# Tuning an antibody Fv against an MIT domain-containing protein

Target sequence: MNYGEAMTLVETAVAAEERGQYERAAQEYFMAASALQSAVQSESSPKIQQLLVVKAQQVEQWATNLFAWLAEGQPGAPPLRM

Starting Fv: VH: EVQLVESGGGLVQPGGSLRLSCAASGFTFSKHIMNWVRQAPGKGLEWVANILRTENTPYYVDSVRGRFTISRDNAKNSLYLQMNSLRAEDTAVYYCARDGIKYGGGLIFVIEYWGQGTLVTVSS VL: DIQMTQSPSTLSASVGDRVTITCRASQSISNNLAWYQQKPRKAPKLLIYKASNLQSGVPSRFSGSGSGTEFTLTISSLQPDDFATYYCQQYSLFPWTFGGGTKVEIK

Modelled complex:
Amino acid sequence: MNYGEAMTLVETAVAAEERGQYERAAQEYFMAASALQSAVQSESSPKIQQLLVVKAQQVEQWATNLFAWLAEGQPGAPPLRM
Amino acid sequence: EVQLVESGGGLVQPGGSLRLSCAASGFTFSKHIMNWVRQAPGKGLEWVANILRTENTPYYVDSVRGRFTISRDNAKNSLYLQMNSLRAEDTAVYYCARDGIKYGGGLIFVIEYWGQGTLVTVSS
Amino acid sequence: DIQMTQSPSTLSASVGDRVTITCRASQSISNNLAWYQQKPRKAPKLLIYKASNLQSGVPSRFSGSGSGTEFTLTISSLQPDDFATYYCQQYSLFPWTFGGGTKVEIK
């Protein structure tokens, strides 16, 4: 899977989150993070490889935060994407 | 104690249908992503489908898409698999399986608990 | 689909041996890998998650390592209870896929 395809998955997850579909968004973020990690293999630039790894870790953290919030019964506002 | 008990397996002709059930106890069923995993006799494991807790957006392995429908009834603590247009290659033990959602551990999609399985045999 | 290639398919070992089983993914799965143990006519049991984290109640002789595409399960000193079939499983991208299994047999 390449970078463009992985970012399409991220955008799908963001759209689901904006519609309030938080569990769907969390699952889609998790898959998007995995796709970003896979895209590292097709990238030849070490600088860009490192940016992809960082982005993948960030998107995976978004998934993890949403799942934790959902498991706790959605206390307060949804976690921010940081 | 977490328990998952599958039922509804049996012998069926090709093209036929079966409905599998999984009765869950010992945990809050509605808080977990549920899965079906199958194992053909003498073969390895194959993930079949999952279903989210609060949304009806299941994923399926390609070989069953359009023929199988995963569903759940949170009020009855039950997971289901409707299997239509059955083929010989669908012959397997079918396991009900629960995720391991835990904080801080990355267990969200990990299959933590398995039932004992129910055998589906598709044969003339 | 992400293909998981597991080796060896069969392994003969004696009690006390160090056993190593390998699993290769067809593309990077980061550390989203689990290991399962299955005994004849029993359901699989989770051993390792996130490539290296030991599930509660699993003996410390089991360990996992690796990331990306190459992973190992190690049993430091094989016990009679450990003769079983072992499966790796990726949970990075749908569909989730399993390795073909490694049967550990008594020598």
């Amino acid at each position: 899977m390449n970078y463009g395809e992985a970012m399409t998955l991220v955008e799908t997850a963001v759209a689901a989150e904006e519609r309030g579909q938080y569990e769907r968004a969390a699952q889609e973020y998790f898959m998007a993070a995995s796709a970003l990690q896979s895209a590292v293999q097709s990238e030849s630039s070490p600088k860009i490889q490192q940016l992809l790894v960082v982005k993948a870790q960030q998107v995976e953290q978004w998934a993890t935060n949403l799942f934790a919030w959902l498991a706790e019964g959605q206390p307060g506002a949804p976690p921010l994407r940081m | 104690e977490v328990q998952l008990v599958e039922s509804g397996g049996g012998l069926v002709q090709p093209g036929g249908s079966l409905r599998l059930s999984c009765a869950a106890s010992g945990f809050t069923f509605s808080k977990h992503i549920m899965n079906w995993v199958r194992q053909a006799p003498g073969k390895g494991l194959e993930w079949v489908a999952n279903i989210l807790r609060t949304e009806n957006t299941p994923y399926y392995v390609d070989s069953v898409r359009g023929r199988f429908t995963i569903s759940r009834d949170n009020a009855k603590n039950s997971l289901y698999l409707q299997m239509n247009s059955l083929r010989a290659e669908d012959t397997a033990v079918y396991y009900c399986a629960r995720d391991g959602i835990k904080y801080g551990g990355g267990l969200i999609f990990v299959i933590e608990y398995w039932g004992q399985g129910t055998l589906v045999t598709v044969s003339s | 689909d992400i293909q998981m290639t597991q080796s060896p398919s069969t392994l003969s070992a004696s009690v006390g041996d160090r056993v190593t089983i390998t699993c290769r993914a067809s593309q990077s799965i980061s550390n989203n890998l689990a290991w399962y143990q299955q005994k004849p006519r029993k359901a699989p049991k989770l051993l390792i998650y996130k490539a290296s984290n030991l599930q509660s109640g699993v003996p410390s002789r089991f360990s996992g390592s690796g990331s990306g595409t190459e992973f190992t399960l190690t049993i430091s000193s094989l016990q009679p209870d450990d003769f079983a079939t072992y499966y790796c499983q990726q949970y990075s991208l749908f569909p989730w896929t399993f390795g073909g299994g490694t049967k550990v047999e008594i020598k």

The target is an MIT domain-containing protein from Saprolegniaceae, possibly just one domain of it. Binder residues carry the prefix VH or VL, and numbering is sequential along each chain, with no antibody scheme applied.

The site is mostly helical. At the start, CDR-H2 meets the polar target residues E23, R24 and Q27, CDR-H3 lies against target F30, F67, A68 and A71, and CDR-L3 reaches target M31 and S34. All structures and changes in binding described here come from computation, not experiment. Each round is compared with the baseline, the best design so far.

## Round 1: VH N56D

Problem: What does a negative charge do at this CDR-H2 position?

Solution: Predicted binding is about unchanged, so the baseline stays. VH N56 has no stable target contact, and the aspartate only grazes target R24, apparently too lightly for the opposite charges to matter.

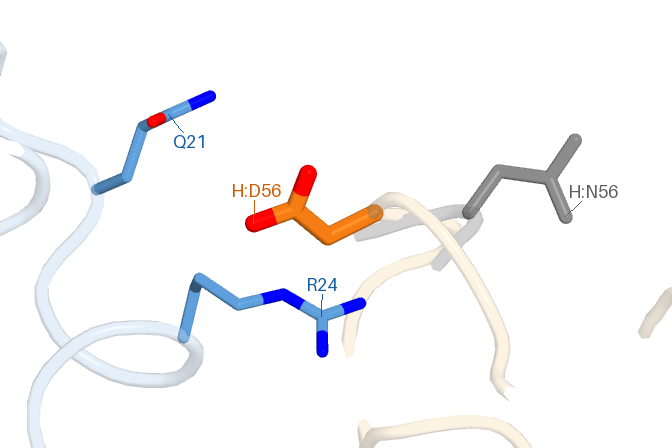
VH N56D near target Q21 and R24, with the old side chain gray, the new one orange and target residues blue. Only one of the repeated predictions is pictured each time, with dashes for its possible hydrogen bonds; a bond that most other predictions lack is treated as absent in the text.

## Round 2: VH L52H and VL S92Q

Problem: How do histidine in CDR-H2 and glutamine in CDR-L3 fare together?

Solution: The pair ranks lower and is dropped. In the baseline, VH L52 rests against target E23 and R24, while VL S92 hydrogen-bonds to target S34. The variant cannot be placed reliably, so its contacts are unknown, and either substitution could be responsible.

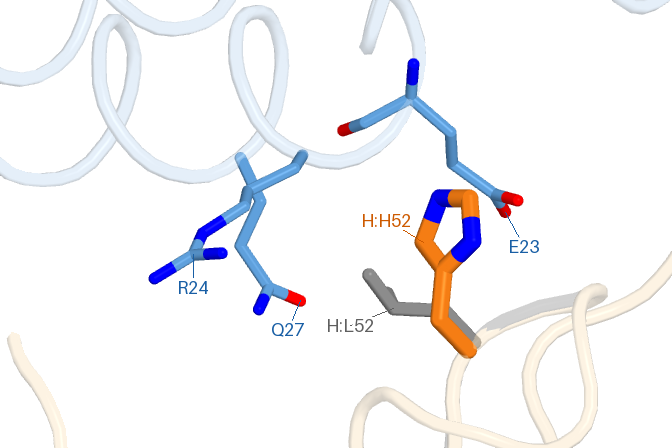
VH L52H, overlaid on the baseline pose, with target E23, R24 and Q27.

## Round 3: VH K31L

Problem: What happens when a CDR-H1 lysine becomes leucine?

Solution: The substitution is predicted to weaken binding and is not kept. VH K31 has no lasting target contact, and the variant's pose is uncertain, so contacts do not explain the loss.

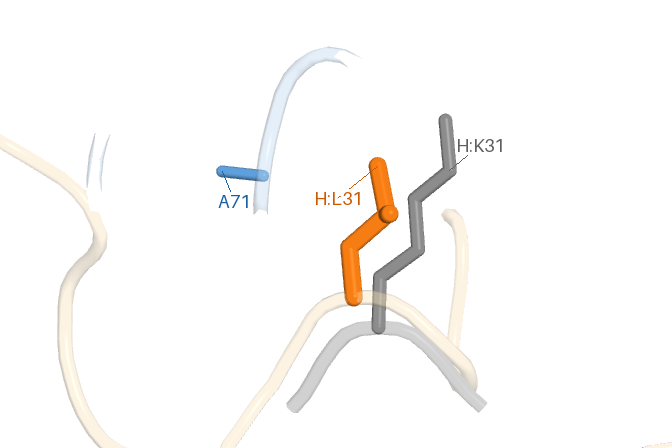
VH K31L with target A71.

## Round 4: VH I33L

Problem: Does moving the branch in this CDR-H1 side chain matter?

Solution: The variant ranks about level, and the baseline stands. Isoleucine brushes target E23, while leucine brushes both E23 and Q27. VH T54 loses a hydrogen bond to target E23 at no evident net cost.

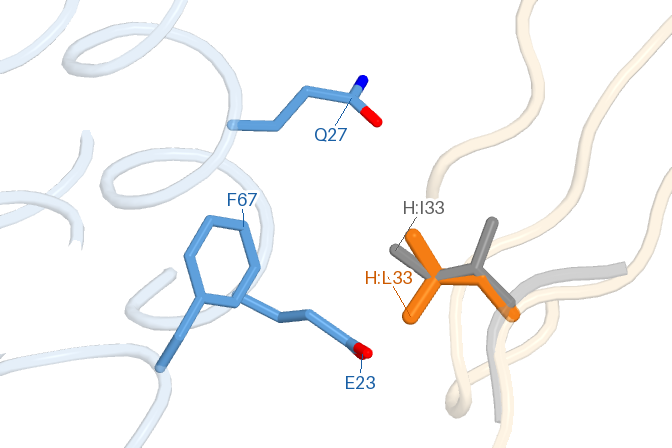
VH I33L with target E23, Q27 and F67.

## Round 5: VH D99L

Problem: What follows from replacing a CDR-H3 aspartate with leucine?

Solution: This is expected to enhance affinity greatly, and it becomes the baseline. Neither side chain contacts the target steadily, but packing changes elsewhere. VH I33 now meets target E23, VH I101 meets target F67, and VH Y103 meets target T64. Meanwhile VH I108 leaves target F67, VH F109 leaves target Q27, and VH T54 loses a hydrogen bond to target E23. The effect seems indirect: an uncharged residue may let CDR-H3 settle differently.

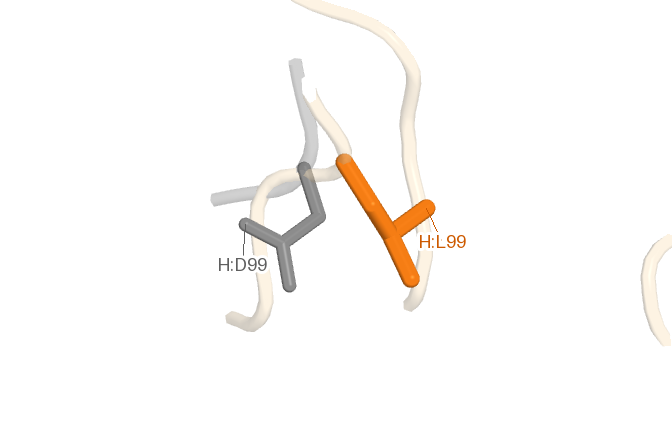
VH D99L, with no target residue near enough to draw.

## Round 6: VH N56G and VH Y59H

Problem: How does CDR-H2 respond to a glycine and a histidine?

Solution: The predicted effect is strongly negative, and both are discarded. VH N56 has no regular target partner, but VH Y59 lies against target R24 and M31 and hydrogen-bonds to E28. The variant has no dependable pose. The shorter histidine may miss those contacts, or glycine may loosen the loop.

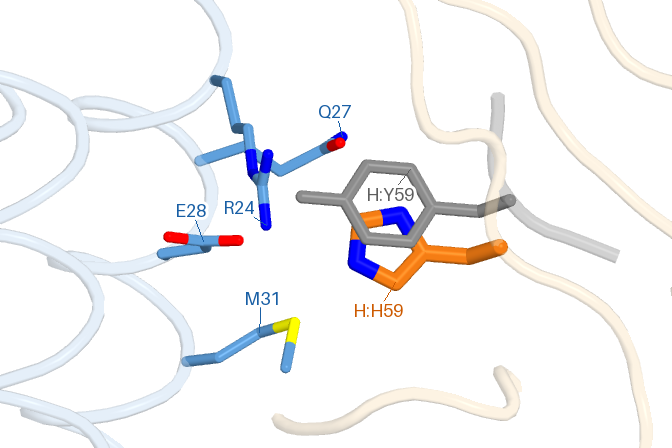
VH Y59H with target R24, Q27, E28 and M31.

## Round 7: VH L107H

Problem: What does histidine do in place of this CDR-H3 leucine?

Solution: It underperforms badly in silico, so leucine stays. VH L107 nestles among target F30, A63, T64 and F67, with a backbone hydrogen bond to E60. Histidine holds none of these contacts, and others rearrange, with VH Y103 trading target T64 for A71. A polar ring probably suits this largely nonpolar patch poorly.

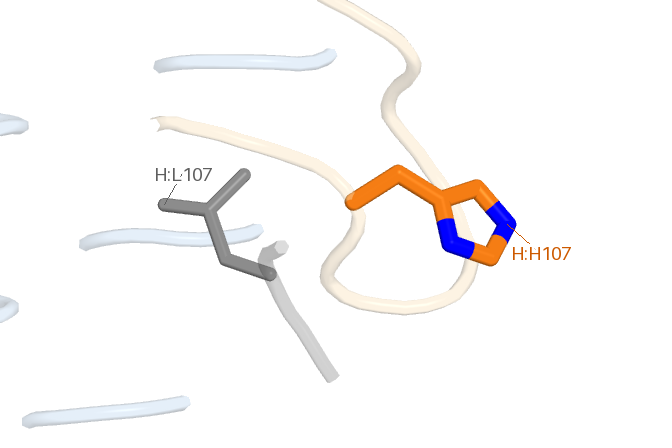
VH L107H, with the old binder overlaid on the new pose and no target residue close enough to show.

## Round 8: VH T54I and VL L93G

Problem: What comes of exchanging a CDR-H2 threonine for isoleucine while removing a CDR-L3 side chain?

Solution: The pair is predicted to strengthen binding, and both join the baseline. VH T54 only skims target E23, whereas VH I54 forms a backbone hydrogen bond to it. VL G93 gives up leucine's packing against target M31 and lightly touches F30 and S34.

Nearby, VH E55 gains a hydrogen bond to the backbone of target R24 but approaches the like-charged E23. VH T57 and VH Y59 lose contacts with target R24, and VH L107 leaves target F30. The loops may seat better overall, though neither substitution can be credited alone.

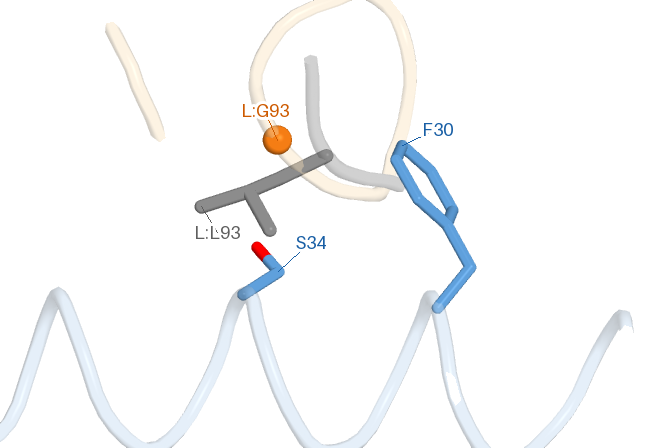
VL L93G, with the old binder overlaid on the new pose, beside target F30 and S34.

## Round 9: VL Y91K

Problem: How does lysine compare with tyrosine here in CDR-L3?

Solution: Lysine ranks far lower and is rejected. Both residues make only glancing contact with target F30, and VH I33 loses its packing against target E23. That hardly explains so large a drop. Perhaps the ring supports neighbouring loops in a way a flexible, charged chain cannot.

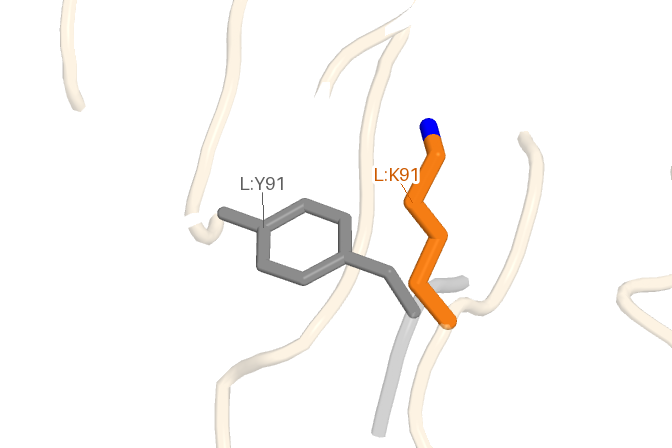
VL Y91K, with no target residue within drawing range.

## Round 10: VH L52F and VH F109Y

Problem: What happens when side chains in CDR-H2 and CDR-H3 both grow?

Solution: The pair is expected to reduce affinity sharply and is not adopted. VH L52 contacts target E23, R24 and Q27, while phenylalanine meets Q27 and M31. VH F109 touches target F30 and F67, while tyrosine retains only F30. The pose shifts, and VH R53 and VH I54 lose their backbone hydrogen bonds to target E23. Extra bulk at either position may push the binder out of register.

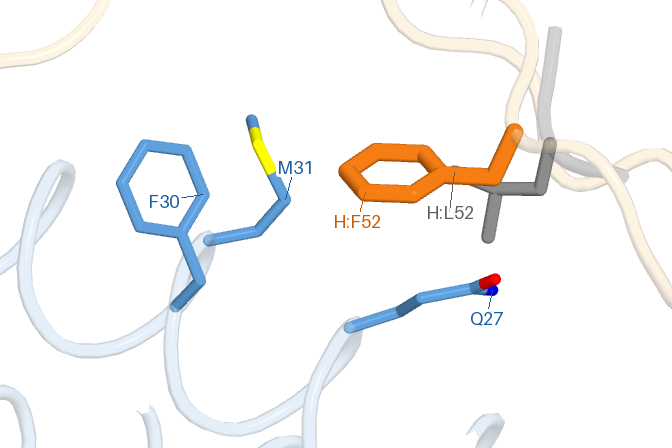
VH L52F, with the old binder overlaid on the new pose, beside target Q27, F30 and M31.

## Round 11: VH N50Y and VH Y59F

Problem: What if CDR-H2 gains one tyrosine while another loses its hydroxyl?

Solution: Predicted binding weakens greatly, leaving the baseline in place. VH Y50 packs against and hydrogen-bonds to target Q27, which asparagine scarcely reached. VH F59 keeps target Q27 and M31 but loses the packing and hydrogen bond with E28, and VH I33 slips off target E23. The missing hydroxyl or crowding by the new ring could each outweigh the added contacts.

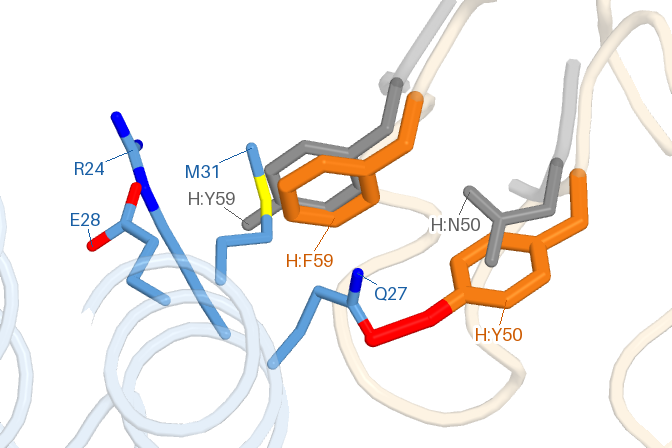
VH Y59F and VH N50Y with target R24, Q27, E28 and M31.

## Round 12: VH Y103F

Problem: What does removing this CDR-H3 hydroxyl do?

Solution: Phenylalanine outperforms tyrosine in silico and enters the baseline. The ring still covers target F67, A68 and A71, although the hydrogen bond to the backbone of F67 is gone. On this nonpolar surface, that bond may not repay the cost of stripping water from the hydroxyl.

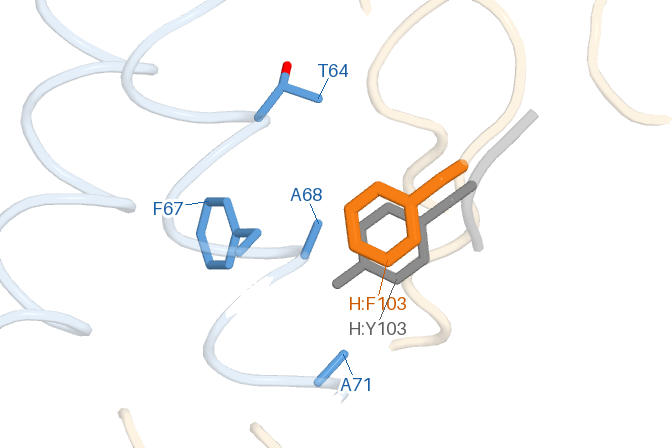
VH Y103F with target T64, F67, A68 and A71.

## Round 13: VH L107Q and VL Y91F

Problem: How do glutamine in CDR-H3 and phenylalanine in CDR-L3 combine?

Solution: The variant ranks much lower, and neither is retained. VH L107 sits against target A63, T64 and F67, and VL Y91 grazes target F30. No trustworthy pose emerges after the change. A polarity penalty at VH 107 would agree with round 7, but the VL substitution may contribute.

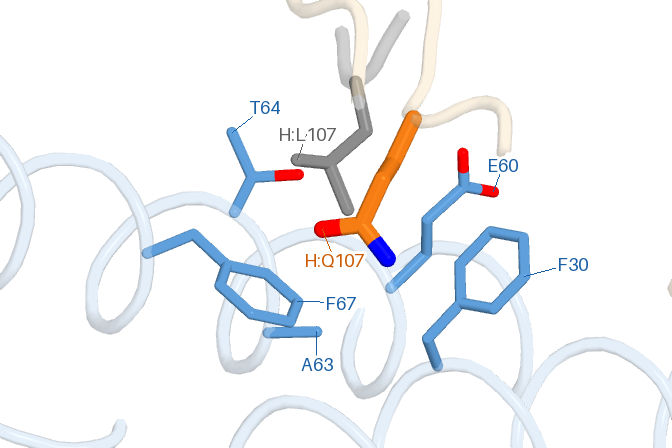
VH L107Q with target F30, E60, A63, T64 and F67.

## Round 14: VH L107M

Problem: How does methionine compare with leucine?

Solution: The predicted effect is roughly neutral, so leucine remains. Methionine preserves the contacts with target A63, T64 and F67 and adds F30. A flexible hydrophobic chain seems acceptable, though its extra reach brings no clear benefit.

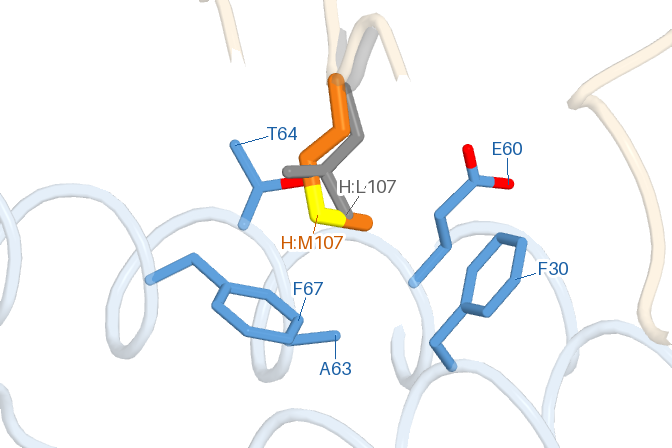
VH L107M with target F30, E60, A63, T64 and F67.

## Round 15: VH L107I

Problem: What about isoleucine at the same position?

Solution: Expected affinity hardly moves, and the baseline holds. Of leucine's partners, isoleucine keeps only target F67, while VH E55 gains a hydrogen bond to the backbone of target Y22. Across the VH 107 variants, hydrophobic character appears to matter more than the exact contacts.

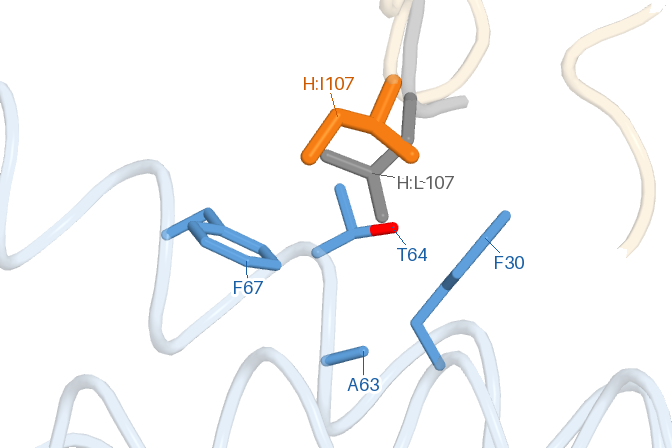
VH L107I with target F30, A63, T64 and F67.

## Round 16: VH I101L and VH F109N

Problem: What results when CDR-H3 trades isoleucine for leucine and a ring for an amide?

Solution: The pair underperforms by a wide margin in silico and is set aside. VH I101 contacts target F67, and VH F109 contacts target F30 and F67, but neither replacement engages the target consistently. VH F103 also loses target F67 and A68, and VH L52 loses target Q27. The hydrophobic CDR-H3 residues may depend on one another, though the two substitutions cannot be separated.

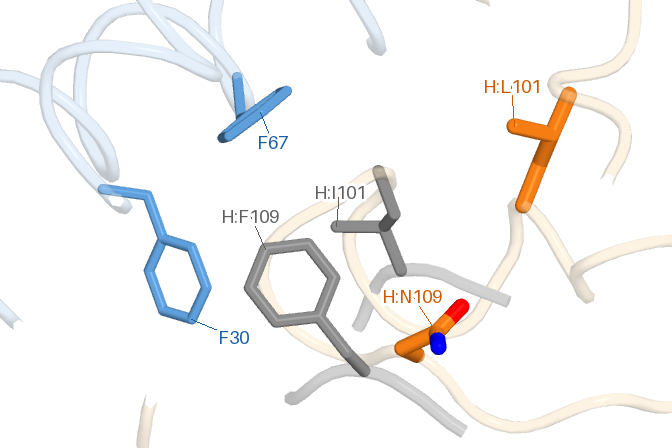
VH F109N and VH I101L with target F30 and F67.

## The resulting design

The best design comes from round 12. It carries VH T54I, VH D99L, VH Y103F and VL L93G, ranks far higher than the start, and has a confidently predicted interface.

Final Fv: VH: EVQLVESGGGLVQPGGSLRLSCAASGFTFSKHIMNWVRQAPGKGLEWVANILRIENTPYYVDSVRGRFTISRDNAKNSLYLQMNSLRAEDTAVYYCARLGIKFGGGLIFVIEYWGQGTLVTVSS VL: DIQMTQSPSTLSASVGDRVTITCRASQSISNNLAWYQQKPRKAPKLLIYKASNLQSGVPSRFSGSGSGTEFTLTISSLQPDDFATYYCQQYSGFPWTFGGGTKVEIK

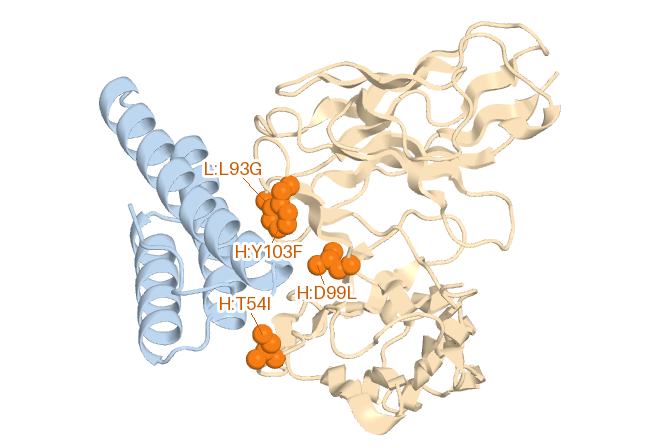
The whole final complex, with the target pale blue, the binder pale orange and side chains that differ from the start as orange spheres.

## What this target wants from a binder

The predictions favor hydrophobic cover for the target patch formed by F30, A63, T64, F67, A68 and A71. VH I101, VH F103, VH L107 and VH F109 converge on target F67, while VL F94 and VL W96 meet target F30. Phenylalanine is preferred to tyrosine at VH 103, and leucine, methionine or isoleucine serves at VH 107. Away from direct contact, leucine is strongly preferred to aspartate at VH 99.

On the polar side, the favored design surrounds target E23 with a salt bridge from VH R53, backbone hydrogen bonds from VH R53 and VH I54, and packing from VH I33 and VH L52. VH Y59 lays its ring against target Q27 and M31 and hydrogen-bonds to E28. VH I54 and VL G93 are supported only as a pair.

The predictions argue against histidine at VH 107, lysine at VL 91 and leucine at VH 31, even though the last two positions make little or no target contact. More tentatively, since the evidence comes from paired substitutions, they favor keeping VH L52, VH Y59 and VH F109 and avoiding glutamine at VH 107.